# Mutating a minibinder against DinB, design by design

The starting design was a 66-residue helical minibinder set against the damage-inducible protein DinB from Chryseobacterium.

Target sequence: MATTLIKDIIRQIHDLHDGDLWLDETFAKKIDQVNEIQAFTRPLPDLHSPAELLSHLIVWRRAVMGRLNGQVVRLELDDPSNWKTNDELRLAGWEALKKDFYQSKQEIIDLLNDKDDDYLDTFSVDYEKDFRYFLQGLVHHDLYHLGQLGISVKYLKK

Starting design: MTEEELLELARQIVPPEEYRRVARRFRKLQRRRDEADPDDPAEREIAESRLLQGIMMVQMAIAANL

Folding the sequences together gives this model.
Amino acid sequence: MATTLIKDIIRQIHDLHDGDLWLDETFAKKIDQVNEIQAFTRPLPDLHSPAELLSHLIVWRRAVMGRLNGQVVRLELDDPSNWKTNDELRLAGWEALKKDFYQSKQEIIDLLNDKDDDYLDTFSVDYEKDFRYFLQGLVHHDLYHLGQLGISVKYLKK
Amino acid sequence: MTEEELLELARQIVPPEEYRRVARRFRKLQRRRDEADPDDPAEREIAESRLLQGIMMVQMAIAANL
Repeated sequence: MATTLIKDIIRQIHDLHDGDLWLDETFAKKIDQVNEIQAFTRPLPDLHSPAELLSHLIVWRRAVMGRLNGQVVRLELDDPSNWKTNDELRLAGWEALKKDFYQSKQEIIDLLNDKDDDYLDTFSVDYEKDFRYFLQGLVHHDLYHLGQLGISVKYLKK
Repeated sequence: MTEEELLELARQIVPPEEYRRVARRFRKLQRRRDEADPDDPAEREIAESRLLQGIMMVQMAIAANL
């Protein structure tokens, strides 16, 4: 079976983190600019800290993976885990959070590595969307918050 | 907003050297969409997905410079 689309999705996920993406604006490059104090600091009251953004991304990545594994996933916008507080996140620490962030990326890649393009036409059990929708959504959601992370890091360095 | 209107907005807001790099990359994505084989659905899907990502990245470059 063809794997052209699956391999491209895997490449997109990899490139977001430390590949050849858009003028070197990858997650790795932005995260490397952040020290532990900055990680839990909102640059402005209405902007999220780097830690808040990574935690939010981890939660949604694992929600997508749950759906890809045939689970019913109920993650509402007002779920407390969607946006954990900086005080809460500081308890685990910046190094642990970064490790979990990169682990969540690798978990997705590992799940996809043995799949073909027909996998993308599979419908989730509870949402009436196929896995293509969720994986494209994951990539777009990562990009959206990568942009926000870039802005927050730029502001924190001022 | 059209793709050309988006690039014109970026030209006005993004610093010139960054804009040139952004525009070069974006136009490469446009060419890949335009050149995709109409009889190859996977190639077309990839090209369209990559262009959508490019649109998002141009928007974020604009936002970072407001």

The binder's third helix lay along the target's helices, running from target T4 and L5 past Q12, H140 and L143 to K154. Its second helix covered a target loop bearing W22 and L23. All structures and binding changes described here were computed, and none was checked by experiment.

Each design was made by mutating the running best, which at first was the starting design.

## 1. Q53→L

Binder Q53, in the third helix, hydrogen-bonded to target Q12 and touched target L143. Leucine brought a predicted gain. It gave up the hydrogen bond but nestled among target Q12, V139, H140 and L143, a largely nonpolar patch that probably suited a hydrocarbon side chain better than an amide. This design became the running best.

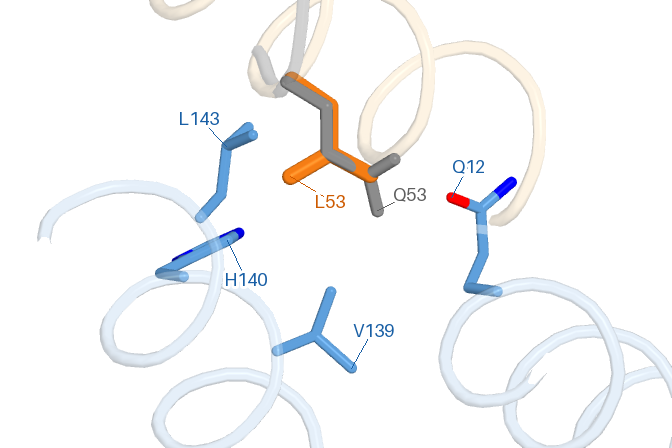
Binder mutation Q53→L, with the old side chain in gray, the new one in orange, and target Q12, V139, H140 and L143 in blue. In every panel, a dashed line is a polar contact in that particular model; the text goes by what most predictions agree on, which may be fewer bonds.

## 2. A42→L and L53→F

Binder A42, early in the third helix, rested against target T4 and L5, while L53 filled the patch by target V139. Enlarging both produced a large predicted loss. The binder could no longer be placed reliably. Crowding was a plausible cause, at either site or both.

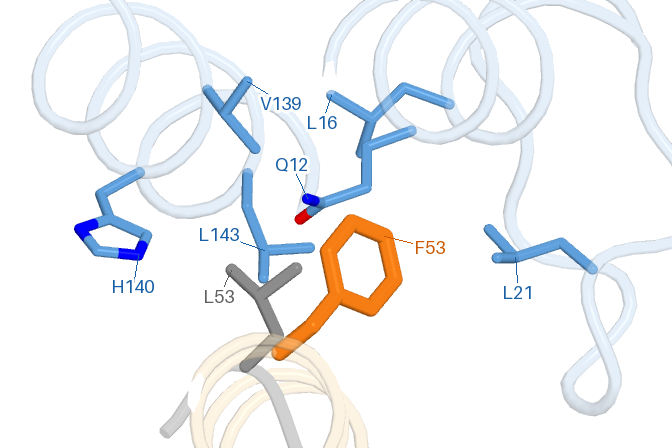
L53→F beside target Q12, V139, H140 and L143.

## 3. A42→P

The alanine touching target T4 and L5 was next mutated alone. Proline was predicted to be deleterious. It retained target L5 but lost T4, and binder M56 slipped off target Y144. Proline's constrained backbone may have altered how the helix sat.

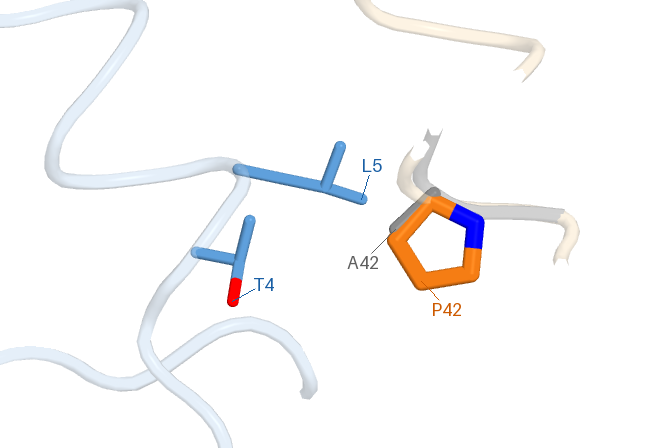
A42→P next to target T4 and L5.

## 4. R25→Y and R50→H

Binder R25, in the second helix, leaned on target W22. Binder R50, in the third, formed a salt bridge with target D8, touched Q12 and lay near the like-charged R11. Together the mutations gave a predicted loss. Tyrosine still met target W22, while histidine touched target Q12 and hydrogen-bonded to D8. Losing the salt bridge may have contributed.

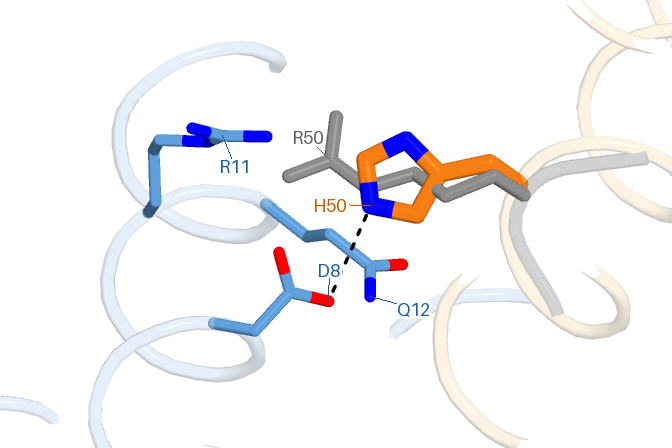
R50→H with target D8, R11 and Q12.

## 5. F26→G and E45→Y

Binder F26 had no persistent target contact, whereas E45 lay against target L5 and paired with the positive charge of target R132. The design was predicted to be strongly deleterious, and no dependable binding arrangement emerged. Glycine might have destabilized the second helix, and tyrosine could not supply the third helix with that charge pairing.

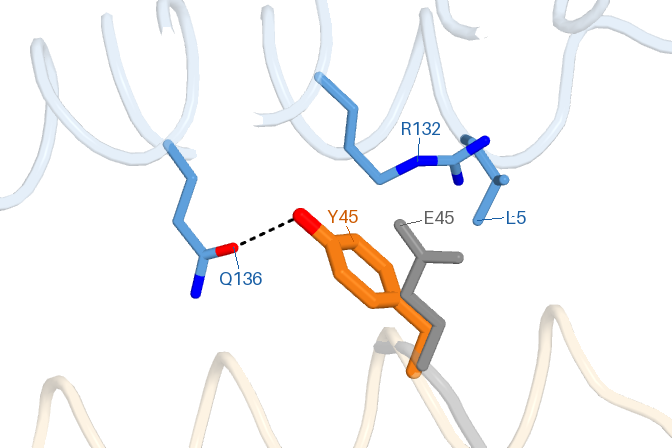
E45→Y near target L5, R132 and Q136.

## 6. I46→Q

Binder I46, in the third helix, sat against target L5 and D8. This mutation alone caused a large predicted loss. The binder's placement became uncertain, leaving no new contacts to interpret, but a polar amide was probably a poor partner for the target's leucine.

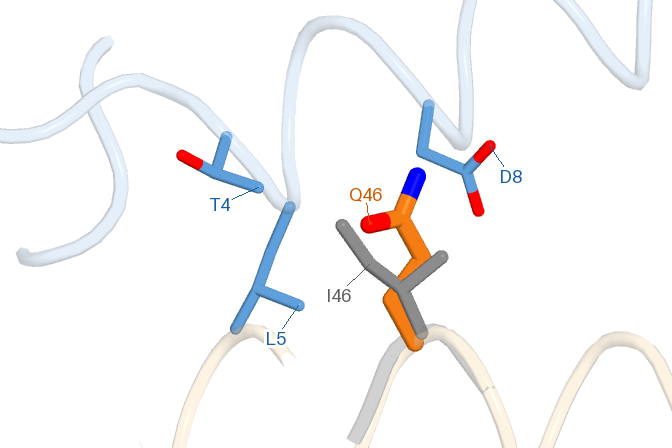
I46→Q alongside target T4, L5 and D8.

## 7. L52→N and M60→I

Farther along the third helix, binder L52 touched target H140, and binder M60 covered target L143 and G147. The pair was predicted to be beneficial. Asparagine made no lasting contact, isoleucine kept methionine's partners, and binder S49 gained a hydrogen bond to target Q12. The less flexible isoleucine may have fitted more readily, although neither mutation was tested alone. Both joined L53 in the running best.

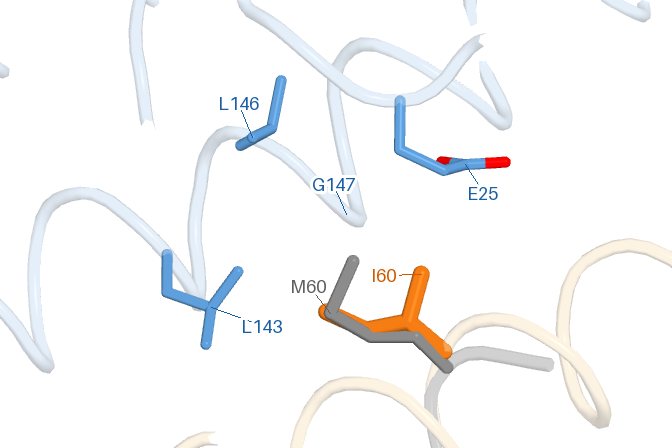
M60→I with target E25, L143, L146 and G147.

## 8. R25→Y

In the new running best, binder R25 formed a salt bridge with target D20 and a hydrogen bond to the backbone of target L21. Tyrosine led to a predicted loss. It exchanged those interactions for contact with target W22, suggesting that this spot beside the loop suited a flexible, charged side chain better than an aromatic ring.

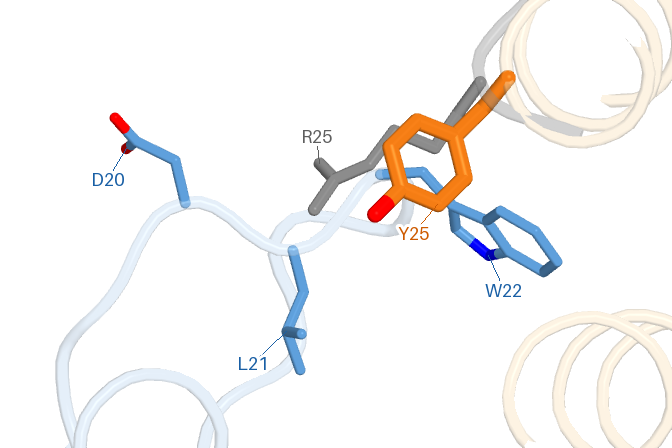
R25→Y beside target D20, L21 and W22.

## 9. V58→M and A61→M

In the third helix, binder V58 only grazed target W22, and binder A61 had no regular partner. The methionines were predicted to be deleterious. Binder M61 reached target L23, M58 remained at the fringe, and S49 lost its hydrogen bond to target Q12. These small shifts did not clearly explain the outcome.

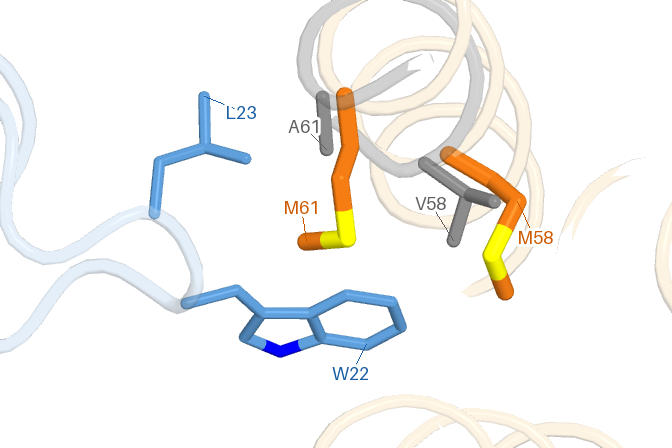
V58→M and A61→M near target W22 and L23.

## 10. R25→V and N65→Y

Binder R25 engaged target D20 and L21, while N65, near the binder's end, brushed target K154. A large predicted loss followed. Valine rested on target W22, and tyrosine engaged no more than asparagine had. Valine's lack of charge and weak helix preference may have mattered, though the tyrosine could have shared responsibility.

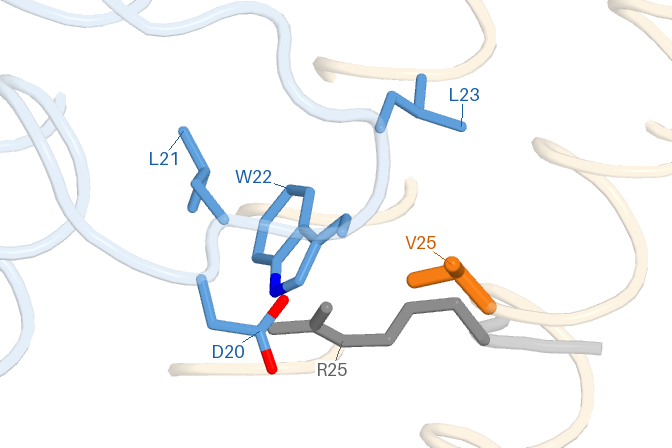
R25→V with target D20, L21, W22 and L23.

## 11. E45→K and V58→E

Binder E45 was salt-bridged to target R132, and binder V58 lay just within reach of target W22. These mutations were predicted to be highly deleterious, and the complex had no trustworthy geometry. Lysine would probably have repelled the target's arginine, while glutamate put a charge at a formerly nonpolar position.

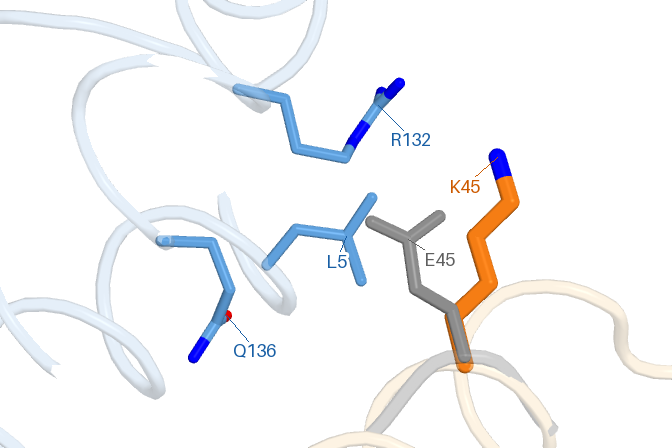
E45→K near target L5, R132 and Q136.

## 12. A42→Y and V58→L

Binder A42 met target T4 and L5, and binder V58 skimmed target W22. The result was a large predicted loss. Tyrosine kept alanine's partners and added target A2, leucine stayed peripheral, and binder R25 lost its hydrogen bond to target L21. The bulky ring may have shifted the binder, but the contacts alone did not account for so large an effect.

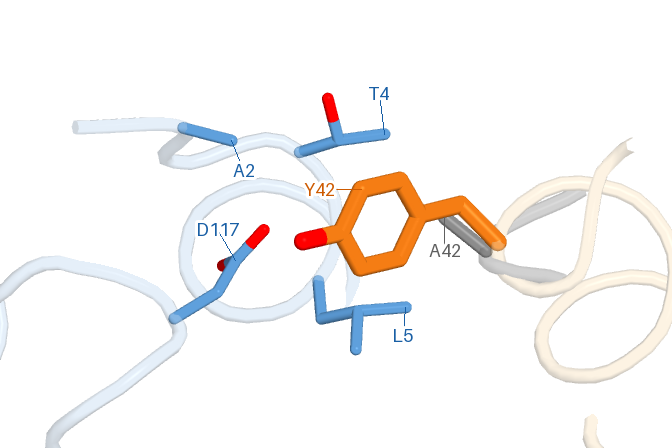
A42→Y among target A2, T4, L5 and D117.

## 13. R25→E and A64→R

Binder R25 held target D20 and L21, while binder A64, late in the third helix, made a backbone hydrogen bond to target K154. The combination yielded a predicted gain. Binder R64 kept that bond, added a hydrogen bond to the backbone of target L23 and formed a salt bridge with target E25. The binder's own E25 settled against target W22. Arginine's reach plausibly outweighed the interactions surrendered at position 25, although the separate effects were unresolved. Both mutations entered the running best.

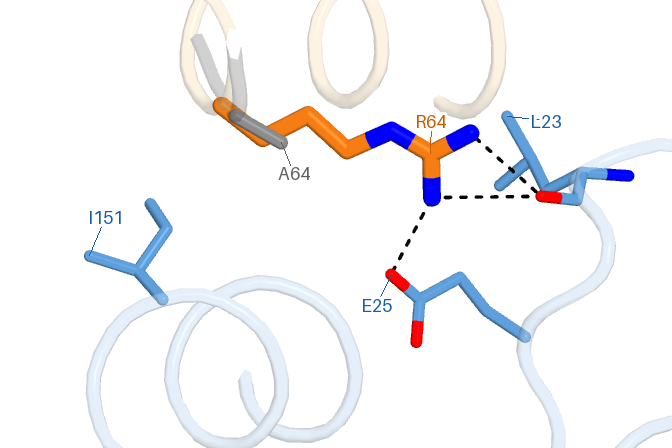
A64→R with target L23, E25 and I151.

## 14. A42→P and L53→K

Binder A42 adjoined target T4 and L5, and binder L53 sat among target Q12, V139, H140 and L143. The predicted loss was large. Proline retained only target L5, and lysine only target L143. Proline had already been unfavorable alone, and a charge in the nonpolar patch probably added to the cost.

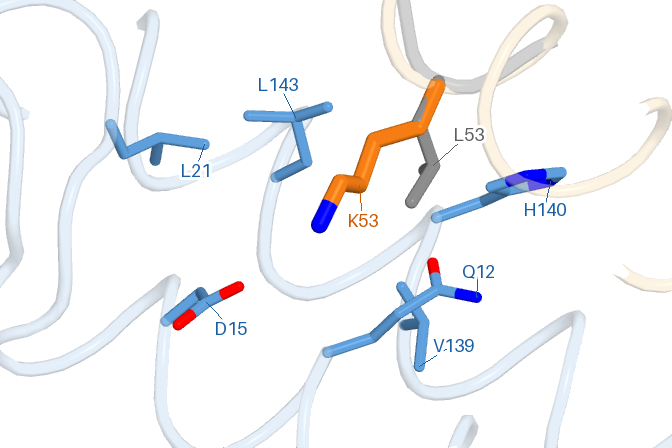
L53→K beside target Q12, V139, H140 and L143.

## 15. V22→R and E45→W

Binder V22, in the second helix, pressed against target W22, while binder E45 touched target L5 and paired with R132. This design was predicted to be strongly deleterious. Arginine scarcely reached the loop, and tryptophan contacted target L5, I9 and R132 without a salt bridge. Binder R21 gained one with target D24, apparently too little to offset the lost charge pairing and looser loop contact.

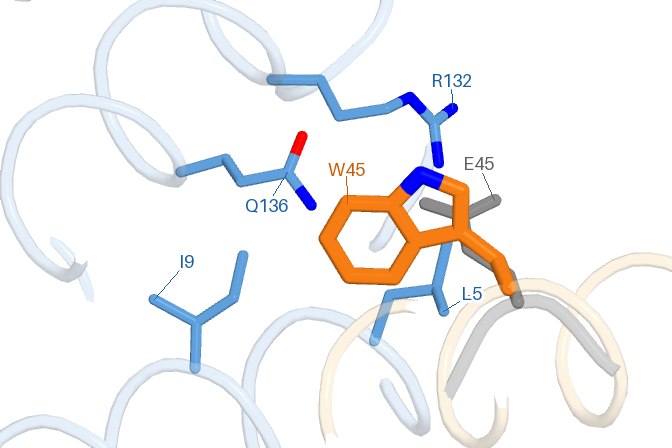
E45→W among target L5, I9, R132 and Q136.

## 16. R24→A and L53→R

Binder R24, in the second helix, had no stable target partner, whereas L53 occupied the nonpolar patch. Mutating both gave a predicted loss. Alanine remained uninvolved, and arginine instead met target L21 and formed a salt bridge with target D15. That pairing probably could not make up for vacating the patch.

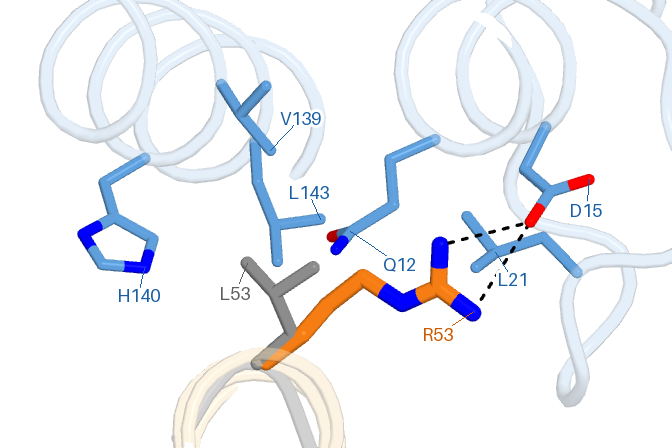
L53→R with target D15, L21, V139 and L143.

## 17. S49→E

Binder S49, in the third helix, by now made only glancing contact with target Q12. Glutamate was predicted to be about neutral. It touched target Q136 and hydrogen-bonded to target H140, while binder E45 gained a hydrogen bond to Q136. The cost of stripping water from a charged group may have cancelled these additions. The running best kept serine.

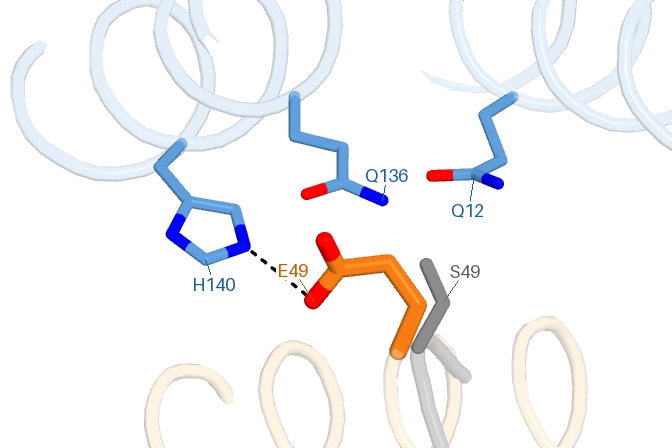
S49→E near target Q12, Q136 and H140.

## 18. I46→V and R64→A

Binder I46 contacted target T4, L5 and D8, and binder R64 engaged target L23, E25 and K154. Shortening both was predicted to be deleterious. Valine reached only target D8, and alanine kept only the backbone hydrogen bond to target K154. Either retreat could have explained the result.

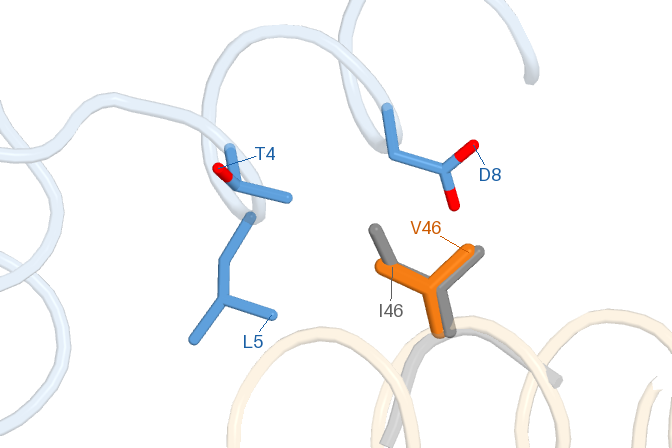
I46→V alongside target T4, L5 and D8.

## 19. E25→L and L29→I

In the second helix, binder E25 lay against target W22, which binder L29 touched lightly. The mutations brought a large predicted loss. The new leucine merely brushed target L21 and W22, and isoleucine made no consistent contact. This fitted a preference for charge at position 25, though the modest contact changes left the size of the loss unexplained.

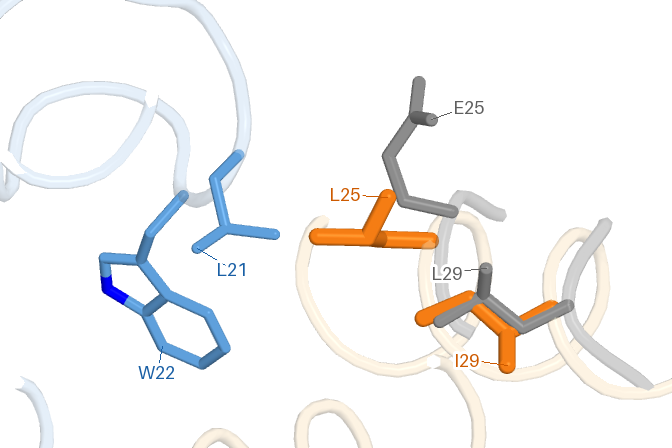
E25→L and L29→I near target L21 and W22.

## The final design and what the target favored

Design 13 was the best overall, with a large predicted gain over the start. It carried R25→E, L52→N, Q53→L, M60→I and A64→R, and its interface was modelled with confidence.

Final design: MTEEELLELARQIVPPEEYRRVAREFRKLQRRRDEADPDDPAEREIAESRLNLGIMMVQIAIARNL

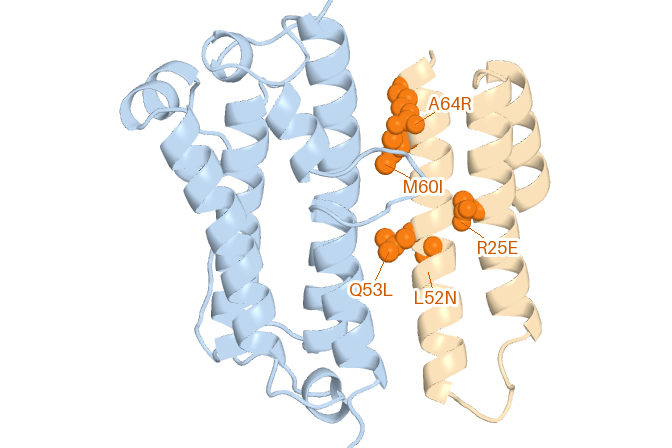
The whole final complex, with the target in pale blue, the binder in pale orange and side chains that differ from the start as orange spheres.

The predictions favored a third helix with a nonpolar face. Binder L53 occupied the patch formed by target Q12, V139, H140 and L143, while binder M56, M57 and I60 also gathered around L143. Near target T4 and L5, the preferred binder residues were a small alanine at 42 and a hydrophobic isoleucine at 46.

Complementary charges bordered that face: binder E45 paired with target R132, binder R50 with target D8 and D15, and binder R64 with target E25. On the second helix, binder V22 and E25 covered target W22, and designs with arginine or glutamate at 25 fared better than those with tyrosine, valine or leucine.

The clearest binder residues to avoid, each predicted to be deleterious alone, were proline at 42, glutamine at 46 and tyrosine at 25. Paired mutations also argued, less directly, against bulk at 42, an aromatic or positive side chain at 53, and giving up the salt bridges at 45, 50 or 64. Extra contacts at the edges were not enough by themselves: the predictions favored a closely fitted nonpolar center with matching charges around it.